User: How does this nanobody sit on its target, an IS116/IS110/IS902 transposase C-terminal domain-containing protein from Actinomycetes?

Target: MATATTYTLRRLAQRIQALTTEARELEQQITAVLDAHAPQLLQRHGIGPDSAAALLISAGDNPDRMNSEPSFAALCGVSPIEASSGKTRRRRLNRGGDRRANAALYRIALTRSRCDQRTRDYLDRRTAQGLTRREAIRCVKRYIAREIYHLIQQLDLVTQPPATA

Starting nanobody: QVQLQESGGGLEQPGGSLRLSCATSGVTGSIKYMGWYRQAPGKQRELVATFYSSGTILYADFVEGRFTISRDNAKNTVYLQMNGLRPEDTAVYYCHALLDDPEELTLDSYWGQGTQVTVSS

Folding the sequences together gives this model.
């Protein structure tokens, strides 16, 4: 009984370790692909390898949502409709989007809010017009989502898996 | 308000040449890039070539060497010179522009209606 349970737990731990190693190897391959084939994505303000990978994985896992900018915006949780009502606020947080993609957009937006004069000017203007900072950041996230959608479509990243090693 | 108008498509023989042009009107922001996509029957639309505002040019792998994209600096007109045409180049070719409005922080995509290129003998 105790020996069989210990054996089962050891086998599960070994499987988790193997899966973790595989995940790291895939992330390294994705980074190498991005550096080799889509450096324009990594050169955009605030888009590092981890944010780019999260967005590309979300797009690759949801090809049916890559047919239009609005579908991709909804996948990333930044659709304009999601911000307008009390029940919509709750659904905005929990439905129709990929939380990792949304978090990646947020990290990019925060980096740009510190380091990109264009983004700072926009945020200052929109808050002076009456938006909260959170509402203005959401607009920045929508802009970033459009930027990334077009880069993915132009680079055809799904069709060029470069790593043979 | 923004309009893209393609011209120059038509029927051609293998090995022949065509020159597509795309004229823009109604542009009030800046053009981040302009370029060409194509869509063959039963296939997904795919990038052919793009001209970035920085001057950088990107070609799809299948196109490099046979097609040349160029721009008239004064008129926001983009051309695609297609040489060495093959039957697999048969498609509707679409002009695409991505317009950037830095004051409004908007990024809007505009497409032409398409021009048919047919390559057969």

Expert: The binder's CDR3 loop lies against target helices. Its L105 packs against target Y122, V140 and Y143, L107 against Y143, R146 and E147, and L98 against H150. Its D100 forms a salt bridge with R118 and a hydrogen bond with Y143. Elsewhere, binder Y33, L47 and Y52 meet target Q154, while binder K32 sits near the similarly positive R44 and R118.

All structures and binding effects here are computed, not measured. Numbering is sequential along each chain, without an antibody scheme.

User: Is Y33Q+D108E in the binder enhancing, neutral or detrimental?

Expert: Neutral, by prediction, so the starting design remains the baseline. Position 33 trades packing against target Q154 for a glancing touch on H150, and the pose shifts. Neither acid at 108 makes a lasting contact.

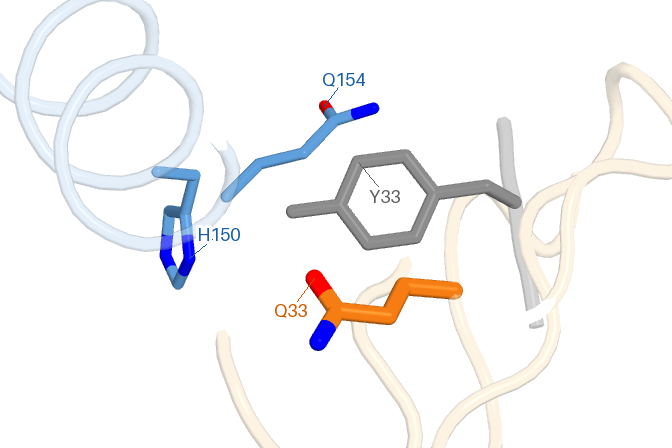
Y33Q near target H150 and Q154, with the old side chain gray, the new orange and target residues blue. Here and below, any dashes link polar atoms that lie close in one sampled model; the text follows the consensus of the predictions, so the two can differ.

User: I'm thinking about T50E+L98M. Worth it?

Expert: Probably not; binding is predicted to fall. In the baseline, T50 grazes target Q154 and L98 rests on H150. The variant cannot be placed reliably, so contacts don't explain the loss.

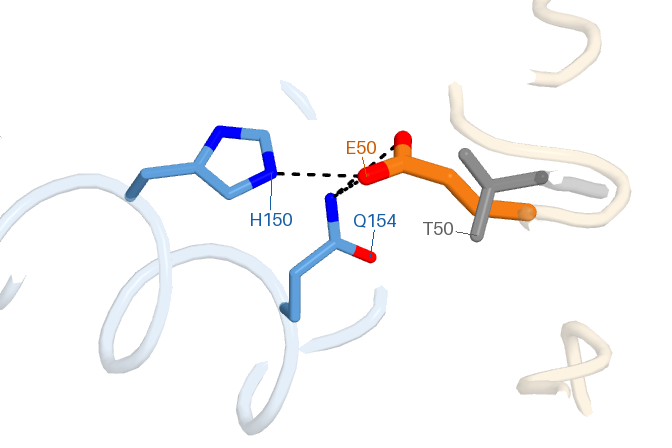
T50E near target H150 and Q154.

User: Rate Y33L+T56S as positive, negative or null for affinity.

Expert: Positive, the prediction says, and both substitutions enter the baseline. L33 only brushes target L41 and Q154, but S56 packs against Q40, where threonine had no steady partner. Binder Y52 and L58 gain packing on Q154, and K32 no longer crowds R44. Eased charge repulsion may help, though neither substitution can be credited alone.

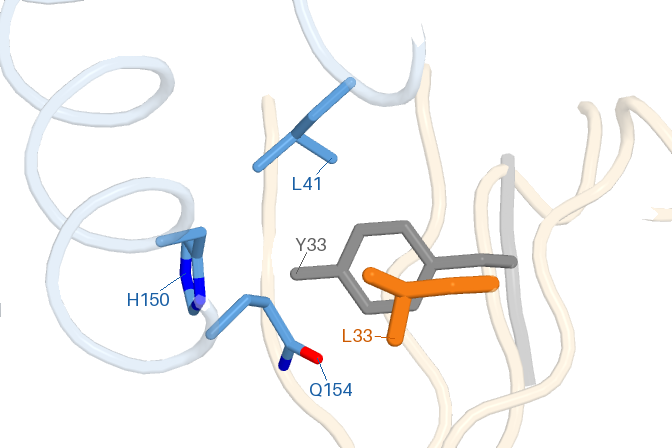
Y33L near target L41, H150 and Q154.

User: Does L33G+D100Q leave binding intact?

Expert: No, predicted binding is badly impaired, and no dependable pose emerges. Glutamine lacks the charge D100 uses to pair with target R118, while glycine removes a side chain and may loosen CDR1. Either could be responsible.

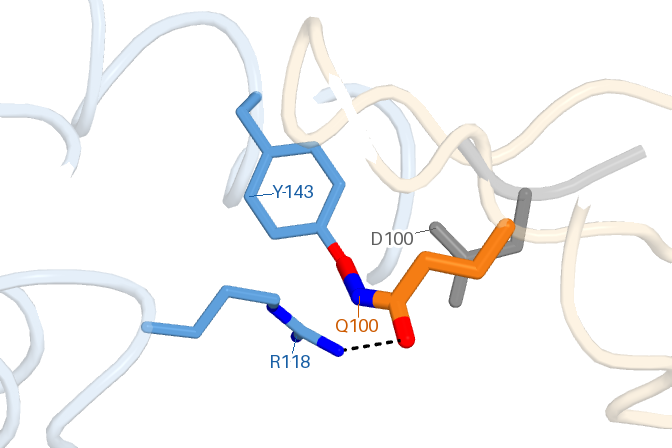
D100Q beside target R118 and Y143.

User: What verdict would you give E104I+L107V?

Expert: Very unfavourable; computed binding drops sharply, and the pose is uncertain. Isoleucine cannot keep E104's salt bridge to target R125, and valine may fit less well than leucine against Y143, R146 and E147.

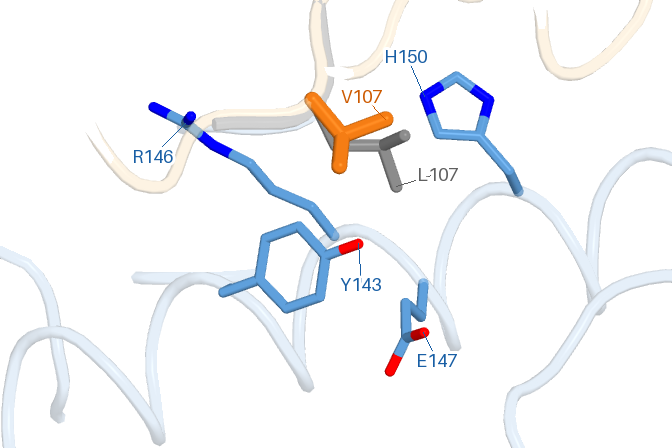
L107V overlaid on the baseline pose, with target Y143, R146 and E147.

User: Would L98T+L105W tighten or loosen the grip?

Expert: Loosen it greatly in the prediction, leaving no trustworthy pose. Tryptophan may be too bulky for L105's place among target R118, Y122, V140 and Y143, and threonine offers H150 less nonpolar surface.

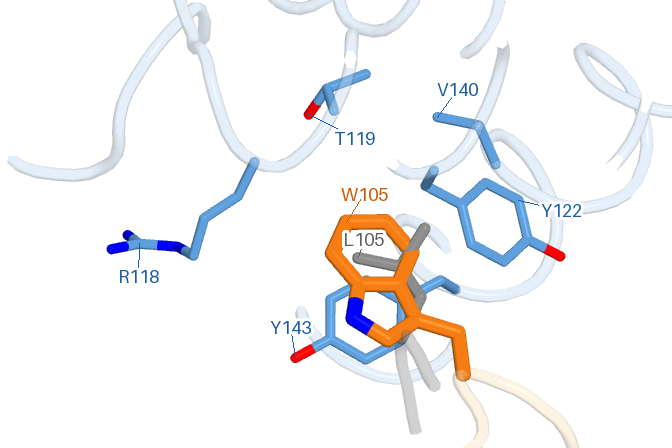
L105W among target R118, Y122, V140 and Y143.

User: How would you classify L98N+L107W?

Expert: Strongly detrimental to predicted affinity. The leucine on target H150 turns polar, and the one on Y143, R146 and E147 becomes much larger. With no settled pose, disrupted packing is only an inference.

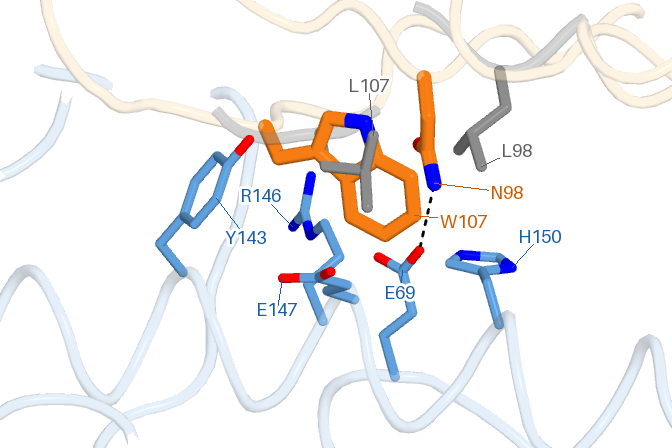
L98N+L107W near target Y143, R146, E147 and H150.

User: Is K32Y+L105F worth making?

Expert: Probably, yes. A gain in binding is predicted, and this becomes the baseline. Where K32 touched target L41, Y32 packs against and hydrogen-bonds to both R44 and E147. F105 keeps leucine's partners and adds T119.

An uncharged polar ring plausibly suits the charged pair, and a nonpolar ring the hydrophobic patch around Y122, V140 and Y143. The pose also shifts, with binder Y37 gaining a hydrogen bond to Q154 and D108 losing a salt bridge to R146, so the credit can't be divided.

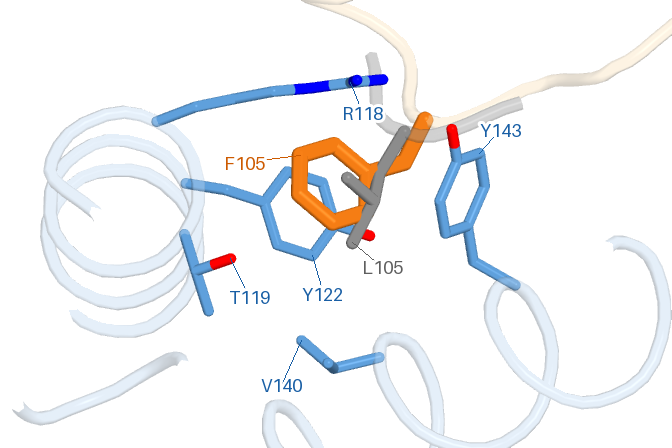
L105F among target R118, T119, Y122, V140 and Y143.

User: Positive, negative or null for L33F+P102E?

Expert: Positive for predicted binding, and both carry forward. F33 keeps leucine's packing on target Q154 and also reaches H150. E102 lies against R118 as proline did; its negative charge may suit that neighbour, though no salt bridge appears. The pair improves despite lost hydrogen bonds from binder Y37, S53 and S54.

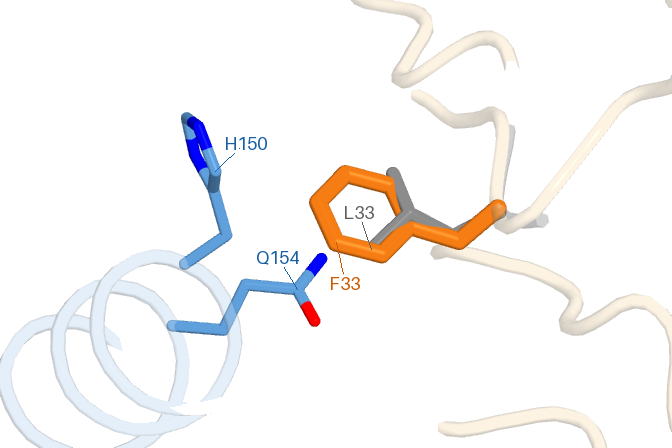
L33F beside target H150 and Q154.

User: Does binding survive Y52F+L98V?

Expert: Yes, it is predicted to be essentially untouched, so the baseline stays. Without the hydroxyl, F52 loses its hydrogen bond to target Q154 but adds packing on L151 and L155. V98 still meets H150, while binder F105 loses T119 and V140. Gains and losses may cancel.

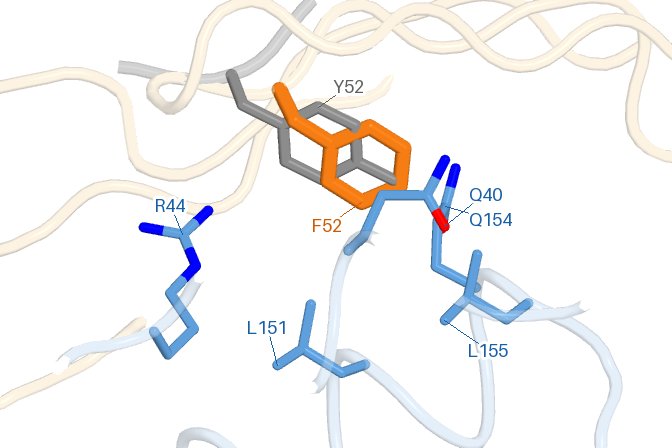
Y52F near target Q40, L151, Q154 and L155.

User: Your verdict on Y52L+F105H?

Expert: Unfavourable; modelled binding falls steeply, with no convincing placement. Leucine cannot supply Y52's ring against target Q40 and Q154, and histidine may be too polar for the patch around V140.

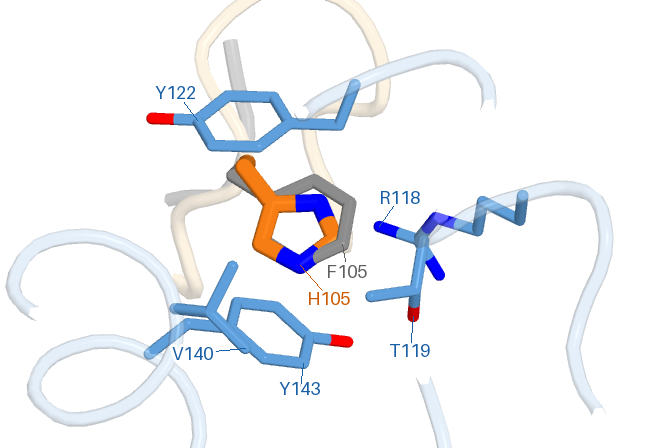
F105H among target Y122, V140 and Y143.

User: Tighter or looser with L107Y+S109G?

Expert: Much looser, by prediction, and the pose is unresolved. S109 only skims target H150, whereas L107 packs against Y143, R146 and E147. Tyrosine may not fit there, although glycine could also unsettle the loop.

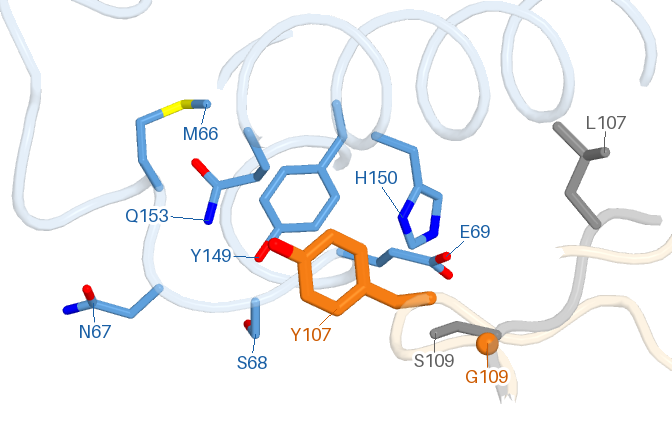
L107Y+S109G overlaid on the baseline pose, with target E69, Y149 and H150.

User: Classify the next step, D100S+T106S.

Expert: Detrimental to predicted binding. S100 gives up the salt bridge to target R118 and the hydrogen bond to Y143, while position 106 stays marginal. Binder E102 picks up a salt bridge to R118, apparently without making up the difference.

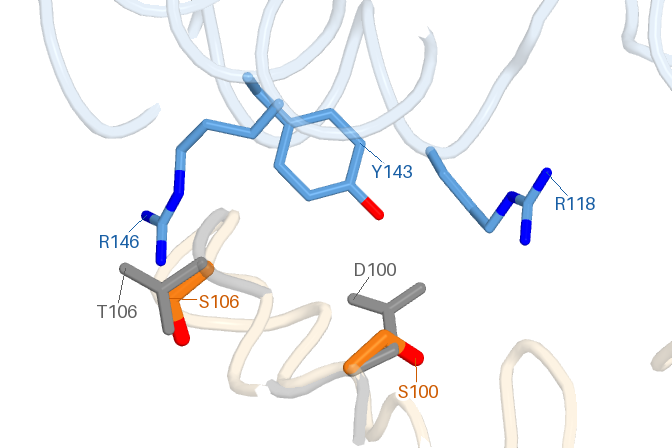
D100S+T106S near target R118, Y143 and R146.

User: Would Y32N+T50V be worthwhile?

Expert: Probably not; weaker binding is expected. N32 still hydrogen-bonds to target R44 but loses the bond to E147 and the ring's packing on both. That seems to outweigh V50's closer contact with Q154.

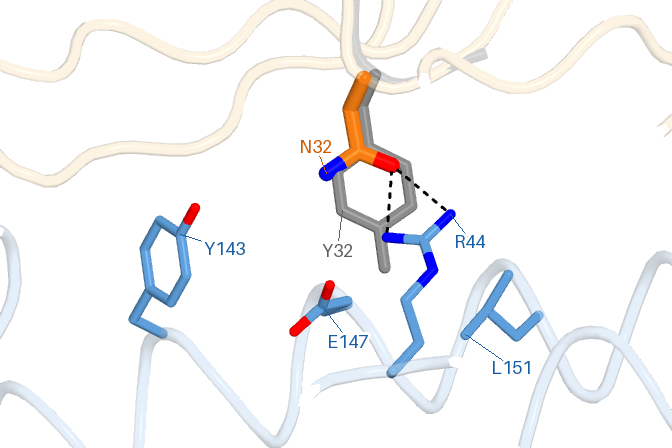
Y32N near target R44 and E147.

User: How do you rate Y32L+D100N?

Expert: Strongly negative for computed affinity. L32 retains only packing on target R44. N100 keeps the hydrogen bond to Y143 but loses the R118 salt bridge and its packing on Y143. Weakening both sites probably explains the size of the drop.

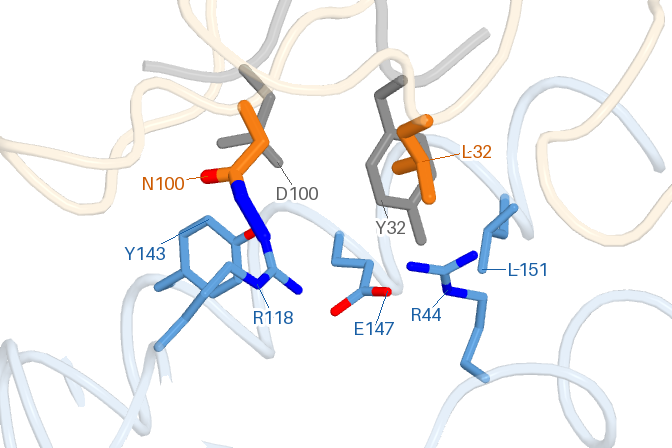
Y32L+D100N near target R44, R118, Y143 and E147.

User: Does D100E+F105Y preserve binding?

Expert: No, it is predicted to impair it. E100 keeps aspartate's interactions with target R118 and Y143, while Y105 exchanges packing on R118 and T119 for a hydrogen bond to T119. These contacts give no clear cause.

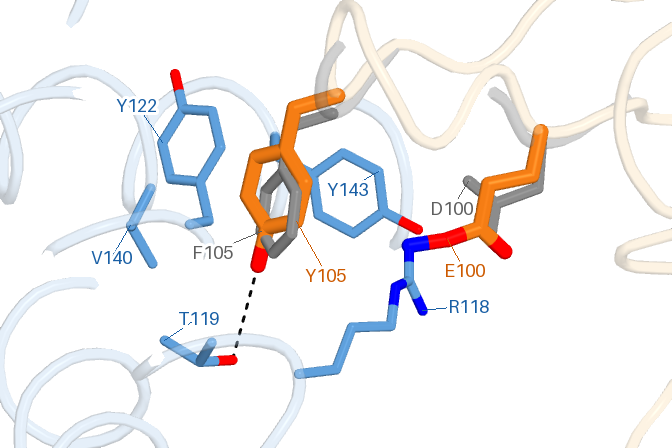
D100E+F105Y among target R118, T119, Y122 and Y143.

User: What is the verdict on L58V+D100Y?

Expert: Unfavourable; predicted binding goes far down. Position 58 grazes target Q40 either way, but Y100 hardly engages R118 or Y143. The lost salt bridge and hydrogen bond are the likelier cause.

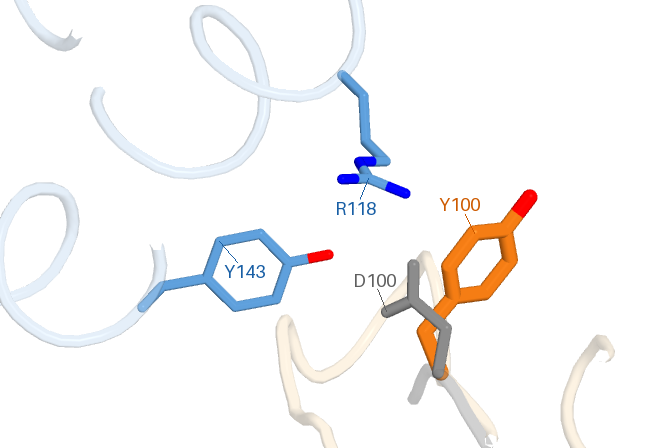
D100Y beside target R118 and Y143.

User: Would Y32T+Y52H tighten or loosen the hold?

Expert: It is expected to loosen it considerably, and no reliable pose results. Threonine is probably too short to span target R44 and E147 as Y32 does, and histidine may not reproduce Y52's packing on Q40 and Q154.

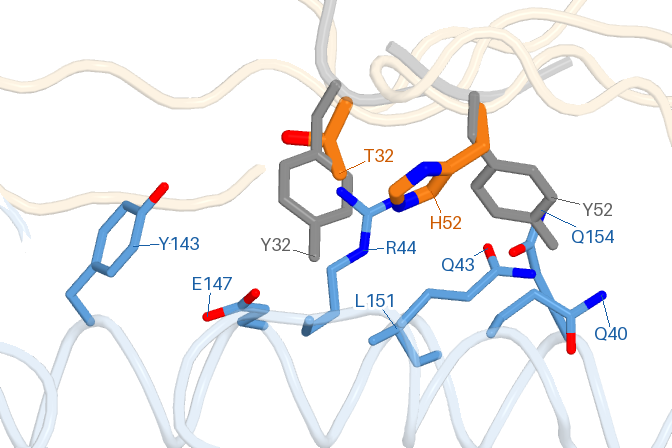
Y32T+Y52H overlaid on the baseline pose, with target Q40, R44, E147 and Q154.

User: Which design comes out best?

Expert: The one carrying K32Y+Y33F+T56S+P102E+L105F. It is predicted to bind far better than the start, with moderate confidence in its interface.

Final design: QVQLQESGGGLEQPGGSLRLSCATSGVTGSIYFMGWYRQAPGKQRELVATFYSSGSILYADFVEGRFTISRDNAKNTVYLQMNGLRPEDTAVYYCHALLDDEEEFTLDSYWGQGTQVTVSS

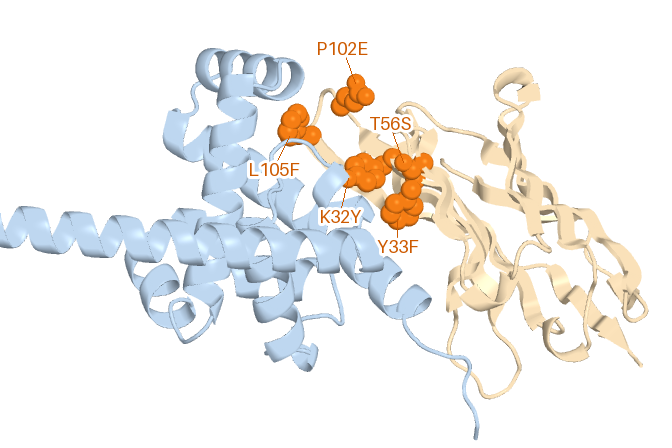
The final complex, target pale blue and binder pale orange, with side chains that differ from the start as orange spheres.

User: What does this target want from a binder?

Expert: In CDR3, the predictions favor a short acid, D100, against target R118 and Y143; a nonpolar ring, F105, among Y122, V140 and Y143; and a medium aliphatic side chain, L107, along Y143, R146 and E147. Binder position 98 covers H150 with leucine or apparently valine, and E102 is accommodated beside R118.

In the other loops, they favor Y32 spanning target R44 and E147, F33 on H150 and Q154, tyrosine or phenylalanine at 52 against Q40 and Q154, and a small polar S56 hydrogen-bonding to Q43.

They argue against replacing D100 or L107, shrinking Y32, or putting a larger or more polar ring at 105. Every step pairs substitutions, so these preferences for single positions remain inferences.